Researcher: A phenylalanine on a strand, beside a short helix, marks this site on the bacterial acyl-coenzyme A thioesterase PaaI. The target sequence is: MDVLKGHALFNNDQVMQEIGADLVEFKEQYAKVQLLIEKRHTQGYGTCHGGTIFALADGAFAVACNTGEYPAVGQHCTISYLKPGKIGDTLTATAIFKAPSGRSEIYDISVTNQNGEIIAEFRGVSRMVIPKK

The starting design, a minibinder of 75 residues, is: QKEEEFEIKFEVKNKKGEVAERGLLISIKNNKLSVVFYFPGKKGSKDKELEKAAEKISEALAEEIKKAFKEALKQ

In silico complex, binder last:
Amino acid sequence: MDVLKGHALFNNDQVMQEIGADLVEFKEQYAKVQLLIEKRHTQGYGTCHGGTIFALADGAFAVACNTGEYPAVGQHCTISYLKPGKIGDTLTATAIFKAPSGRSEIYDISVTNQNGEIIAEFRGVSRMVIPKK
Amino acid sequence: QKEEEFEIKFEVKNKKGEVAERGLLISIKNNKLSVVFYFPGKKGSKDKELEKAAEKISEALAEEIKKAFKEALKQ
């Protein structure tokens, strides 16, 4: 188990740095990432861009699935947007392990605002990259 | 591009000798403080009150560090 690998991955994630996301908490197969929504995160109607919400959820997913022995990459991701994010919101993506299948793992990432309202639900399927000889 | 990163680790024990272990990773980049909570090892406890106490201590430490950092920036 190498929980610090996901932390290092987050620190080197240029997309997370550019949007201004912060890693808040992590442990084996779990991560919490936060983002304060500012004008620069908005789409044309003034709410938080769906792509930004996806990136936030994906950032938490990447940390959570990179706490084990082998590095892992995202294989399949889906997201459902349930409520808009607004300027001034602090969005929190919380990644939780759900199930293994060989080299793959399933994670659920809930994105909530400061009031506990669910903004989005994201499901990620990770795949471990295991070296061959 | 090197960042200085500091680690605080601690344990909370109950009377049965069960242990809740926590860590904080603390760094400063571009005058922004980062405090990240983590679990340093596999030693968790089934004692929910012990785990909650450890969590509360972690949160209190992080809050005091954030307050001290904000005060230092004003000086």

Modeller: Every structure and binding outcome here is computed, and none is measured. At the start, the binder's third strand lies along that target strand, with binder F37 making backbone hydrogen bonds to target V24 and F26. Binder L25, V36 and Y38 gather around target F26.

Researcher: If K32I and F37W go into the binder, is the complex more or less stable?

Modeller: Less stable, by prediction. Both sit on the third strand, where binder K32 had a salt bridge to target D22 and binder F37 rested against target E25. The candidate cannot be placed reliably, so its contacts offer no explanation. The starting design remains the running best.

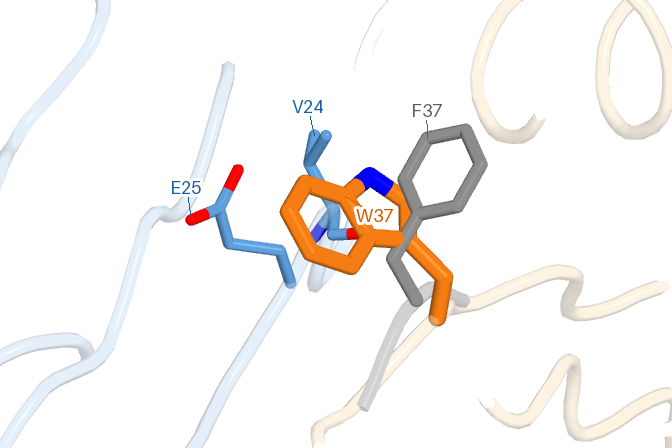
Binder F37W near target V24 and E25, with the old side chain gray, the new one orange and target residues blue. Here and below, any dashes link polar atoms that lie close in one sampled model; a bond that most other predictions lack is treated as absent in the text.

Researcher: Would F37K with G41A strengthen the binder's predicted grip?

Modeller: No, modelled binding stays roughly where it was, and neither is kept. Binder K37 retains the backbone bonds and touches target E25, but forms no salt bridge despite its charge. Binder loop position 41 loses a faint contact with target M1, and binder E5 loses its hydrogen bond to target H7.

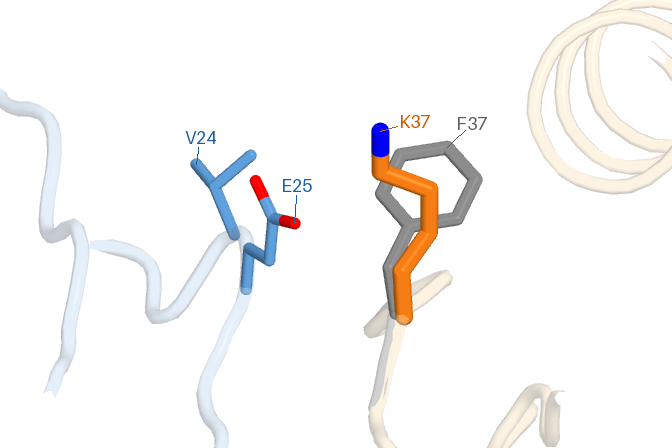
Binder F37K beside target V24 and E25.

Researcher: How does the F37R, F39V candidate fare against the running best?

Modeller: It is predicted to fare far better, and becomes the running best. Binder R37 keeps the backbone bonds and adds a salt bridge to target E25. In the following loop, binder V39 lies against target K27 as phenylalanine did, and gains a backbone hydrogen bond to target F26. Charge pairing and longer strand pairing plausibly both help, though their shares cannot be separated. The gain comes despite binder E5 losing its bond to target H7 and binder E55 approaching the like-charged target E25.

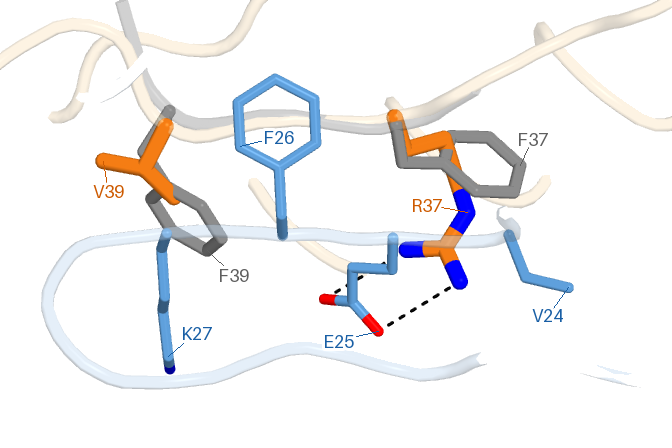
Binder F37R and F39V along target V24, E25, F26 and K27.

Researcher: With V39A and K42M in that loop, is the complex more or less stable?

Modeller: Less stable in the prediction. Binder A39 still bonds to target F26 and touches target K27, while binder M42 meets target E28 as lysine did. The contacts leave the drop unexplained, although alanine offers less packing surface and methionine removes a positive charge beside an acid.

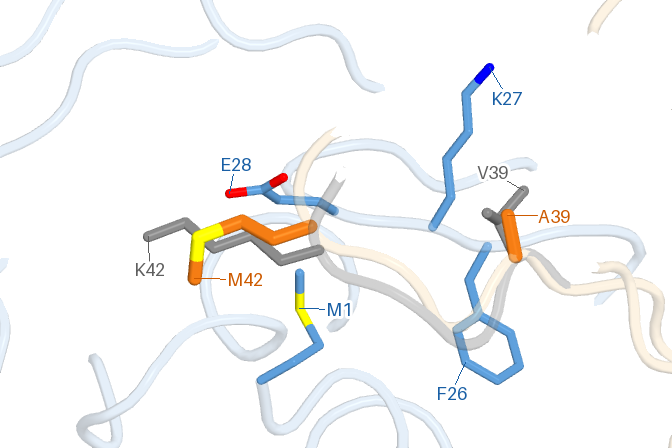
Binder V39A and K42M with target M1, F26, K27 and E28.

Researcher: Would R37N with Y38I tighten the modelled grip?

Modeller: No, it is expected to weaken greatly, and no dependable bound arrangement emerges. Asparagine cannot replace binder R37's salt bridge to target E25, and isoleucine lacks the ring that binder Y38 lays against target V3, L4 and F26. Either loss could matter.

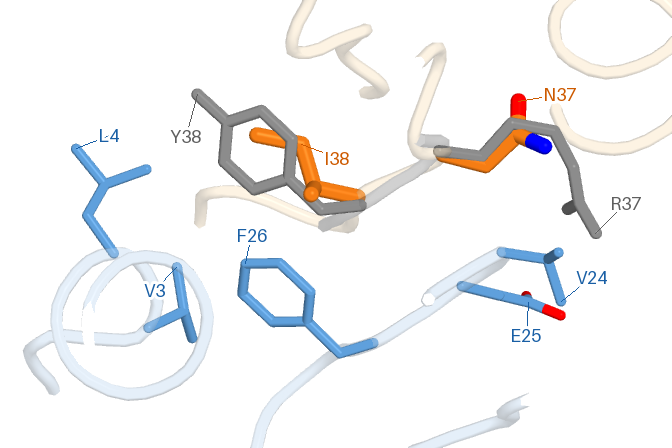
Binder R37N and Y38I with target V3, L4, E25 and F26.

Researcher: How does a candidate with E4I, R37Y and V39F compare?

Modeller: It is predicted to fare far worse. Binder position 4, on the first strand, has no lasting target contact either way. Binder Y37 and F39 preserve the backbone bonds and both touch target E25, but the salt bridge is gone. Aromatic packing seems a poor replacement for that charge pair.

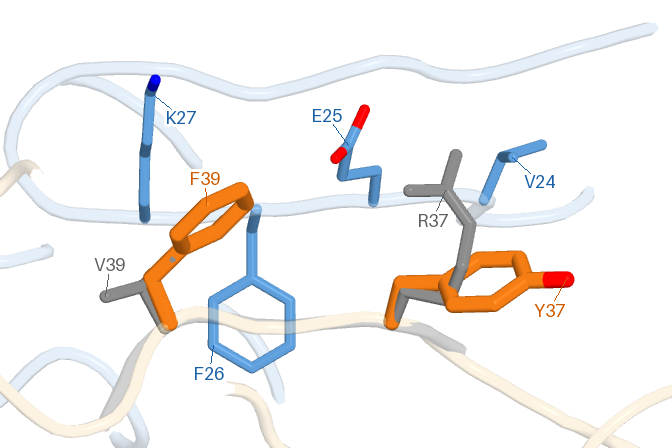
Binder R37Y and V39F along target V24, E25, F26 and K27.

Researcher: If V36E and K42R go in, does stability rise or fall?

Modeller: Predicted stability falls sharply. Binder V36, on the third strand, nestles against target H7, L23 and F26. Glutamate hydrogen-bonds to that histidine and still touches the leucine, but leaves the phenylalanine. Binder R42 and K32 gain salt bridges to target E28 and D22, respectively, so a charge in this largely nonpolar spot may cost more than those bridges repay.

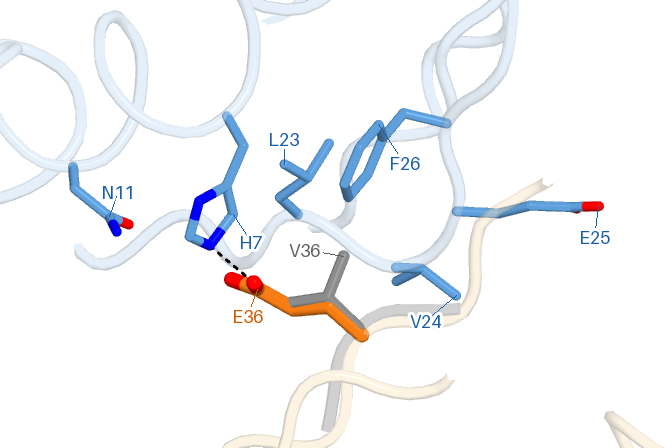
Binder V36E among target H7, L23 and F26.

Researcher: Would V36W with K43R strengthen the computed hold?

Modeller: No, the computed hold is far weaker, with no trustworthy placement. Binder K43, in the loop, only grazed target E28, so suspicion falls on tryptophan being too large for valine's space, though the pair does not prove it.

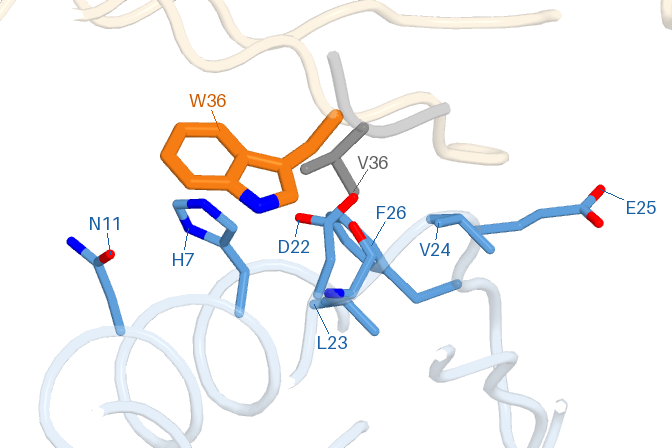
Binder V36W among target H7, D22, L23 and F26.

Researcher: How does V36S with K42E fare?

Modeller: Worse, according to the prediction. Binder S36 hydrogen-bonds to the backbone of target L23 and still touches target F26, but gives up valine's packing against target H7 and L23. Binder E42 reaches target M1 while putting a negative charge near target E28. Lost packing or repulsion could be responsible.

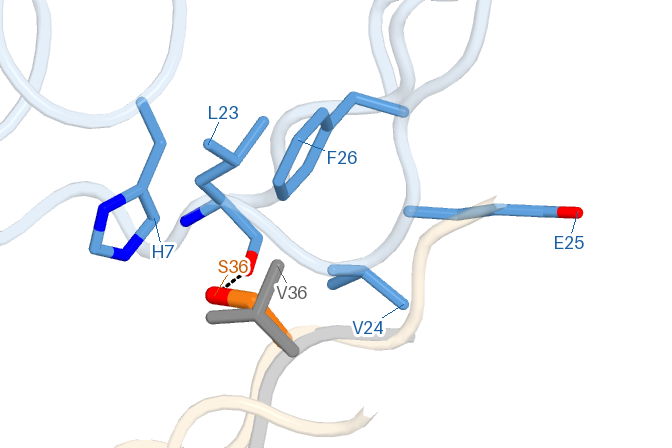
Binder V36S beside target H7, L23 and F26.

Researcher: Would the complex be more or less stable with R37E and Y38L?

Modeller: Far less stable, as modelled, and the binder's position becomes uncertain. Glutamate would face target E25 with the same charge, and leucine may cover target V3, L4 and F26 less well than tyrosine. Both explanations are inferred from the old contacts.

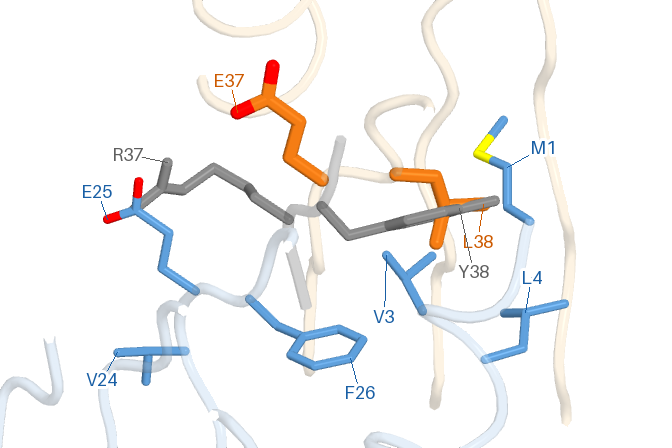
Binder R37E and Y38L with target V3, L4, E25 and F26.

Researcher: Would S27V, K29R and V36S together strengthen the predicted grip?

Modeller: Yes, predicted binding strengthens, and this becomes the running best. Binder positions 27 and 29, on the second strand, previously had no stable contact. Now binder R29 hydrogen-bonds to target Q17 and to both the side chain and backbone of target N11, while binder V27 brushes target H7 and N11. Binder S36 bonds to the backbone of target L23 and packs against target L23 and F26.

Elsewhere, binder E3 gains a hydrogen bond to target N11, and binder L25 reaches target L4. Arginine's several hydrogen-bond donors suit this amide-rich patch, but the credit belongs to the three substitutions together.

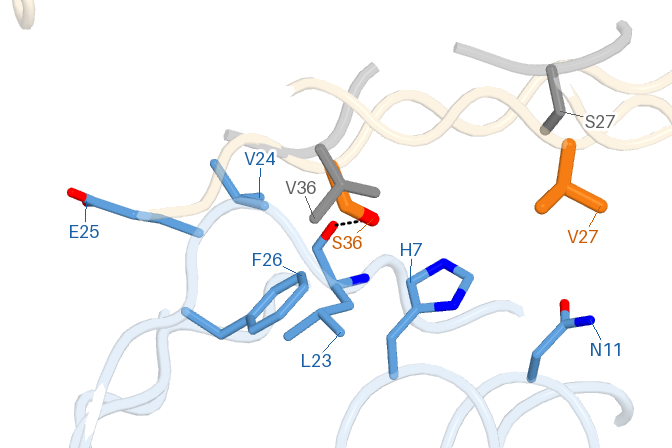
Binder V36S and S27V with target H7, N11, L23 and F26.

Researcher: How does L25V with G41A compare with that running best?

Modeller: It is predicted to fare better, and both are carried forward. On the second strand, binder L25 touched target L4, H7 and F26, whereas valine touches only the histidine. Binder A41 loses glycine's glancing contact with target M1. These losses do not explain the gain; valine's preference for strands is one possibility.

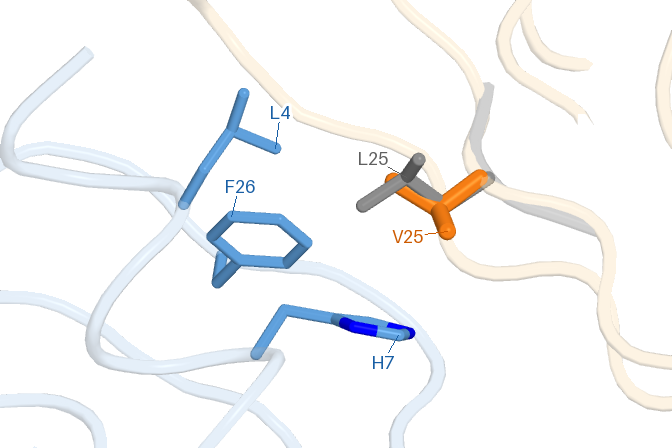
Binder L25V near target L4, H7 and F26.

Researcher: If F6Y and K42G go in, is the complex more or less stable?

Modeller: About equally stable, by prediction, so the running best stands. Binder position 6, on the first strand, makes no regular contact with either ring. Binder G42 hardly reaches target E28, but binder A41 now settles against it, perhaps compensating for the lysine.

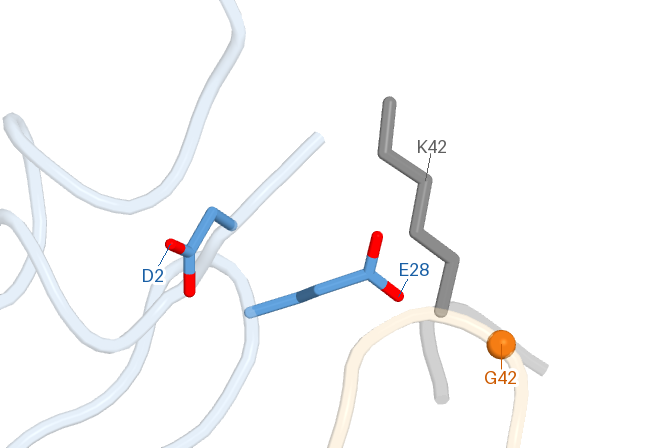
Binder K42G near target D2 and E28.

Researcher: Would V35I with S36V improve the modelled grip?

Modeller: No, it is predicted to be much weaker. Binder position 35, on the third strand, only skims target L23 and V24 in either form. Binder V36 keeps the packing against target L23 and F26 but lacks serine's hydrogen bond. Binder E3 also loses its bond to target N11, and binder R29 its bonds to target Q17 and the N11 backbone. Valine served in earlier designs, so serine may matter specifically in seating this network, though isoleucine could also disturb it.

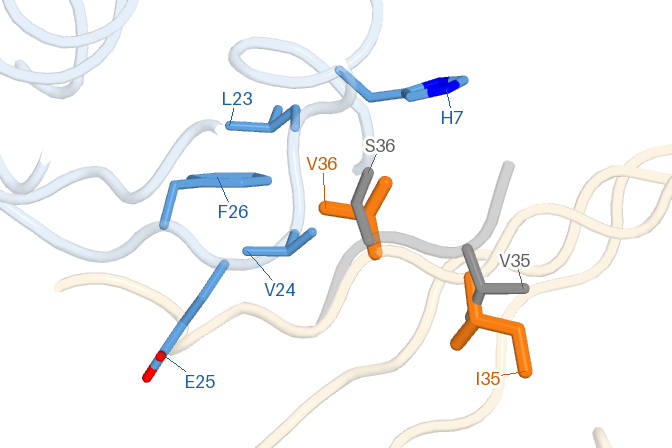
Binder S36V and V35I with target H7, L23, V24 and F26.

Researcher: How does the K2E, K32R candidate fare?

Modeller: About equally in the prediction, and it is not kept. Binder loop position 2 has no persistent contact before or after. Binder R32 adds a salt bridge to target D22 and a hydrogen bond to the backbone of target G20, where lysine currently holds nothing. Competition from water may make those bonds worth little.

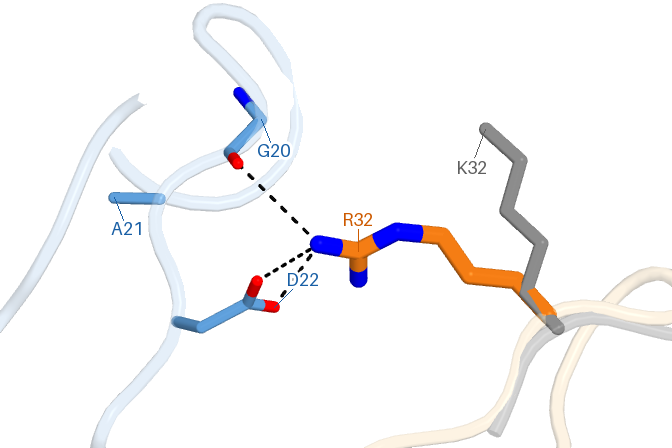
Binder K32R beside target G20, A21 and D22.

Researcher: With K42G and E49K, is the complex more or less stable?

Modeller: Computed stability is about the same, so neither is adopted. Binder position 49, on the helix, does not engage the target with either charge. Binder A41 again takes over the packing against target E28, suggesting that the lysine at binder position 42 is dispensable here.

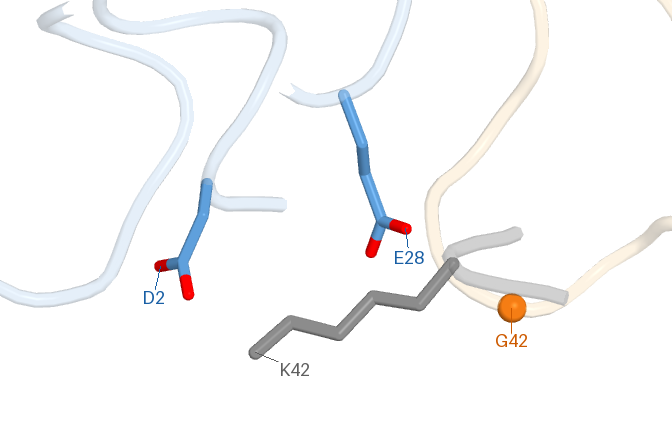
Binder K42G with target D2 and E28.

Researcher: Would V25Q, R29Y and Y38F strengthen the expected grip?

Modeller: No, predicted binding weakens greatly. Binder Q25 touches target L4 as well as H7, but binder Y29 loses all of arginine's bonds to target N11 and Q17. Binder F38, lacking the hydroxyl, keeps target L4 and F26 but loses V3. The broken polar network is a likely cause, though no substitution is isolated.

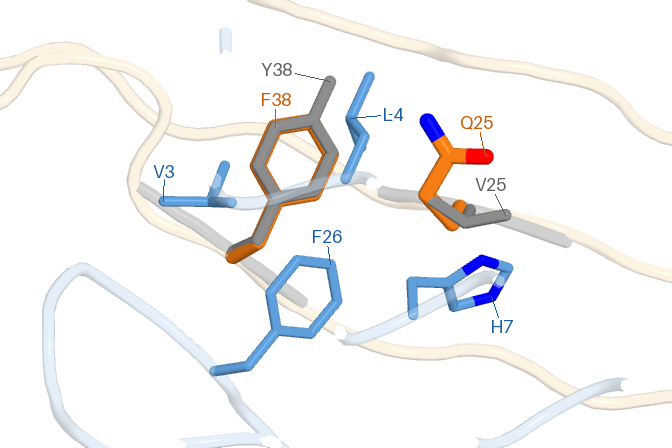
Binder Y38F and V25Q with target V3, L4, H7 and F26.

Researcher: How does a candidate with E5K, R29E and K42E fare?

Modeller: It is predicted to fare worse. Binder E5, on the first strand, lightly touched target H7 and N11, binder R29 held target N11 and Q17, and binder K42 leaned on target E28. None of the replacements keeps a steady contact. Glutamate cannot donate arginine's hydrogen bonds, and in the loop it may be repelled by target E28.

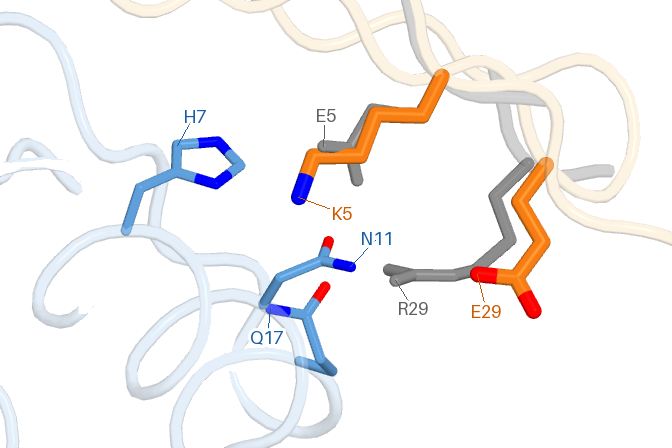
Binder R29E and E5K near target H7, N11 and Q17.

Researcher: Which design is best overall?

Modeller: The one carrying L25V, S27V, K29R, V36S, F37R, F39V and G41A. It is predicted to bind far better than the start, with a confidently modelled interface. Its sequence is: QKEEEFEIKFEVKNKKGEVAERGLVIVIRNNKLSVSRYVPAKKGSKDKELEKAAEKISEALAEEIKKAFKEALKQ

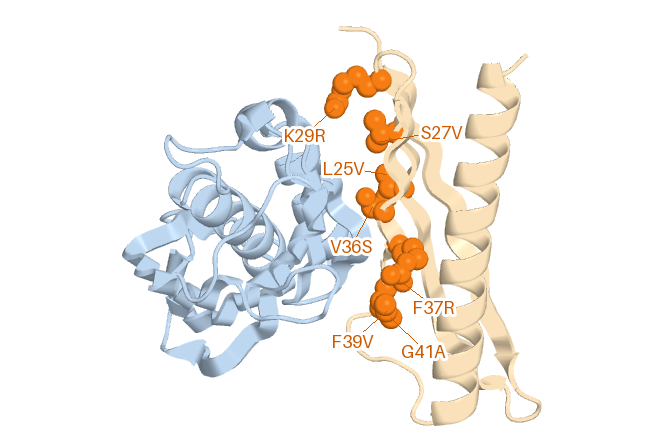
The whole final complex, with the target pale blue, the binder pale orange and side chains that differ from the start as orange spheres.

Researcher: What does this target want from a binder?

Modeller: The predictions favor a strand whose backbone pairs with target V24 and F26, with arginine at binder position 37 to meet target E25 and valine at 39 against target K27. They favor keeping binder Y38 over target V3, L4 and F26, although its replacements always come with other substitutions.

On the neighbouring strand, they favor a compact valine at binder position 25 against target H7 and arginine at 29 to bond with target N11 and Q17. Alongside that arginine, they favor a small serine at binder position 36, reaching the backbone of target L23.

Extra bonds from binder position 32 bring no evident gain, and position 42 tolerates glycine. The predictions argue against bulk or negative charge at binder position 36, giving up either arginine, and placing acidic side chains at 37 or 42, opposite target E25 and E28.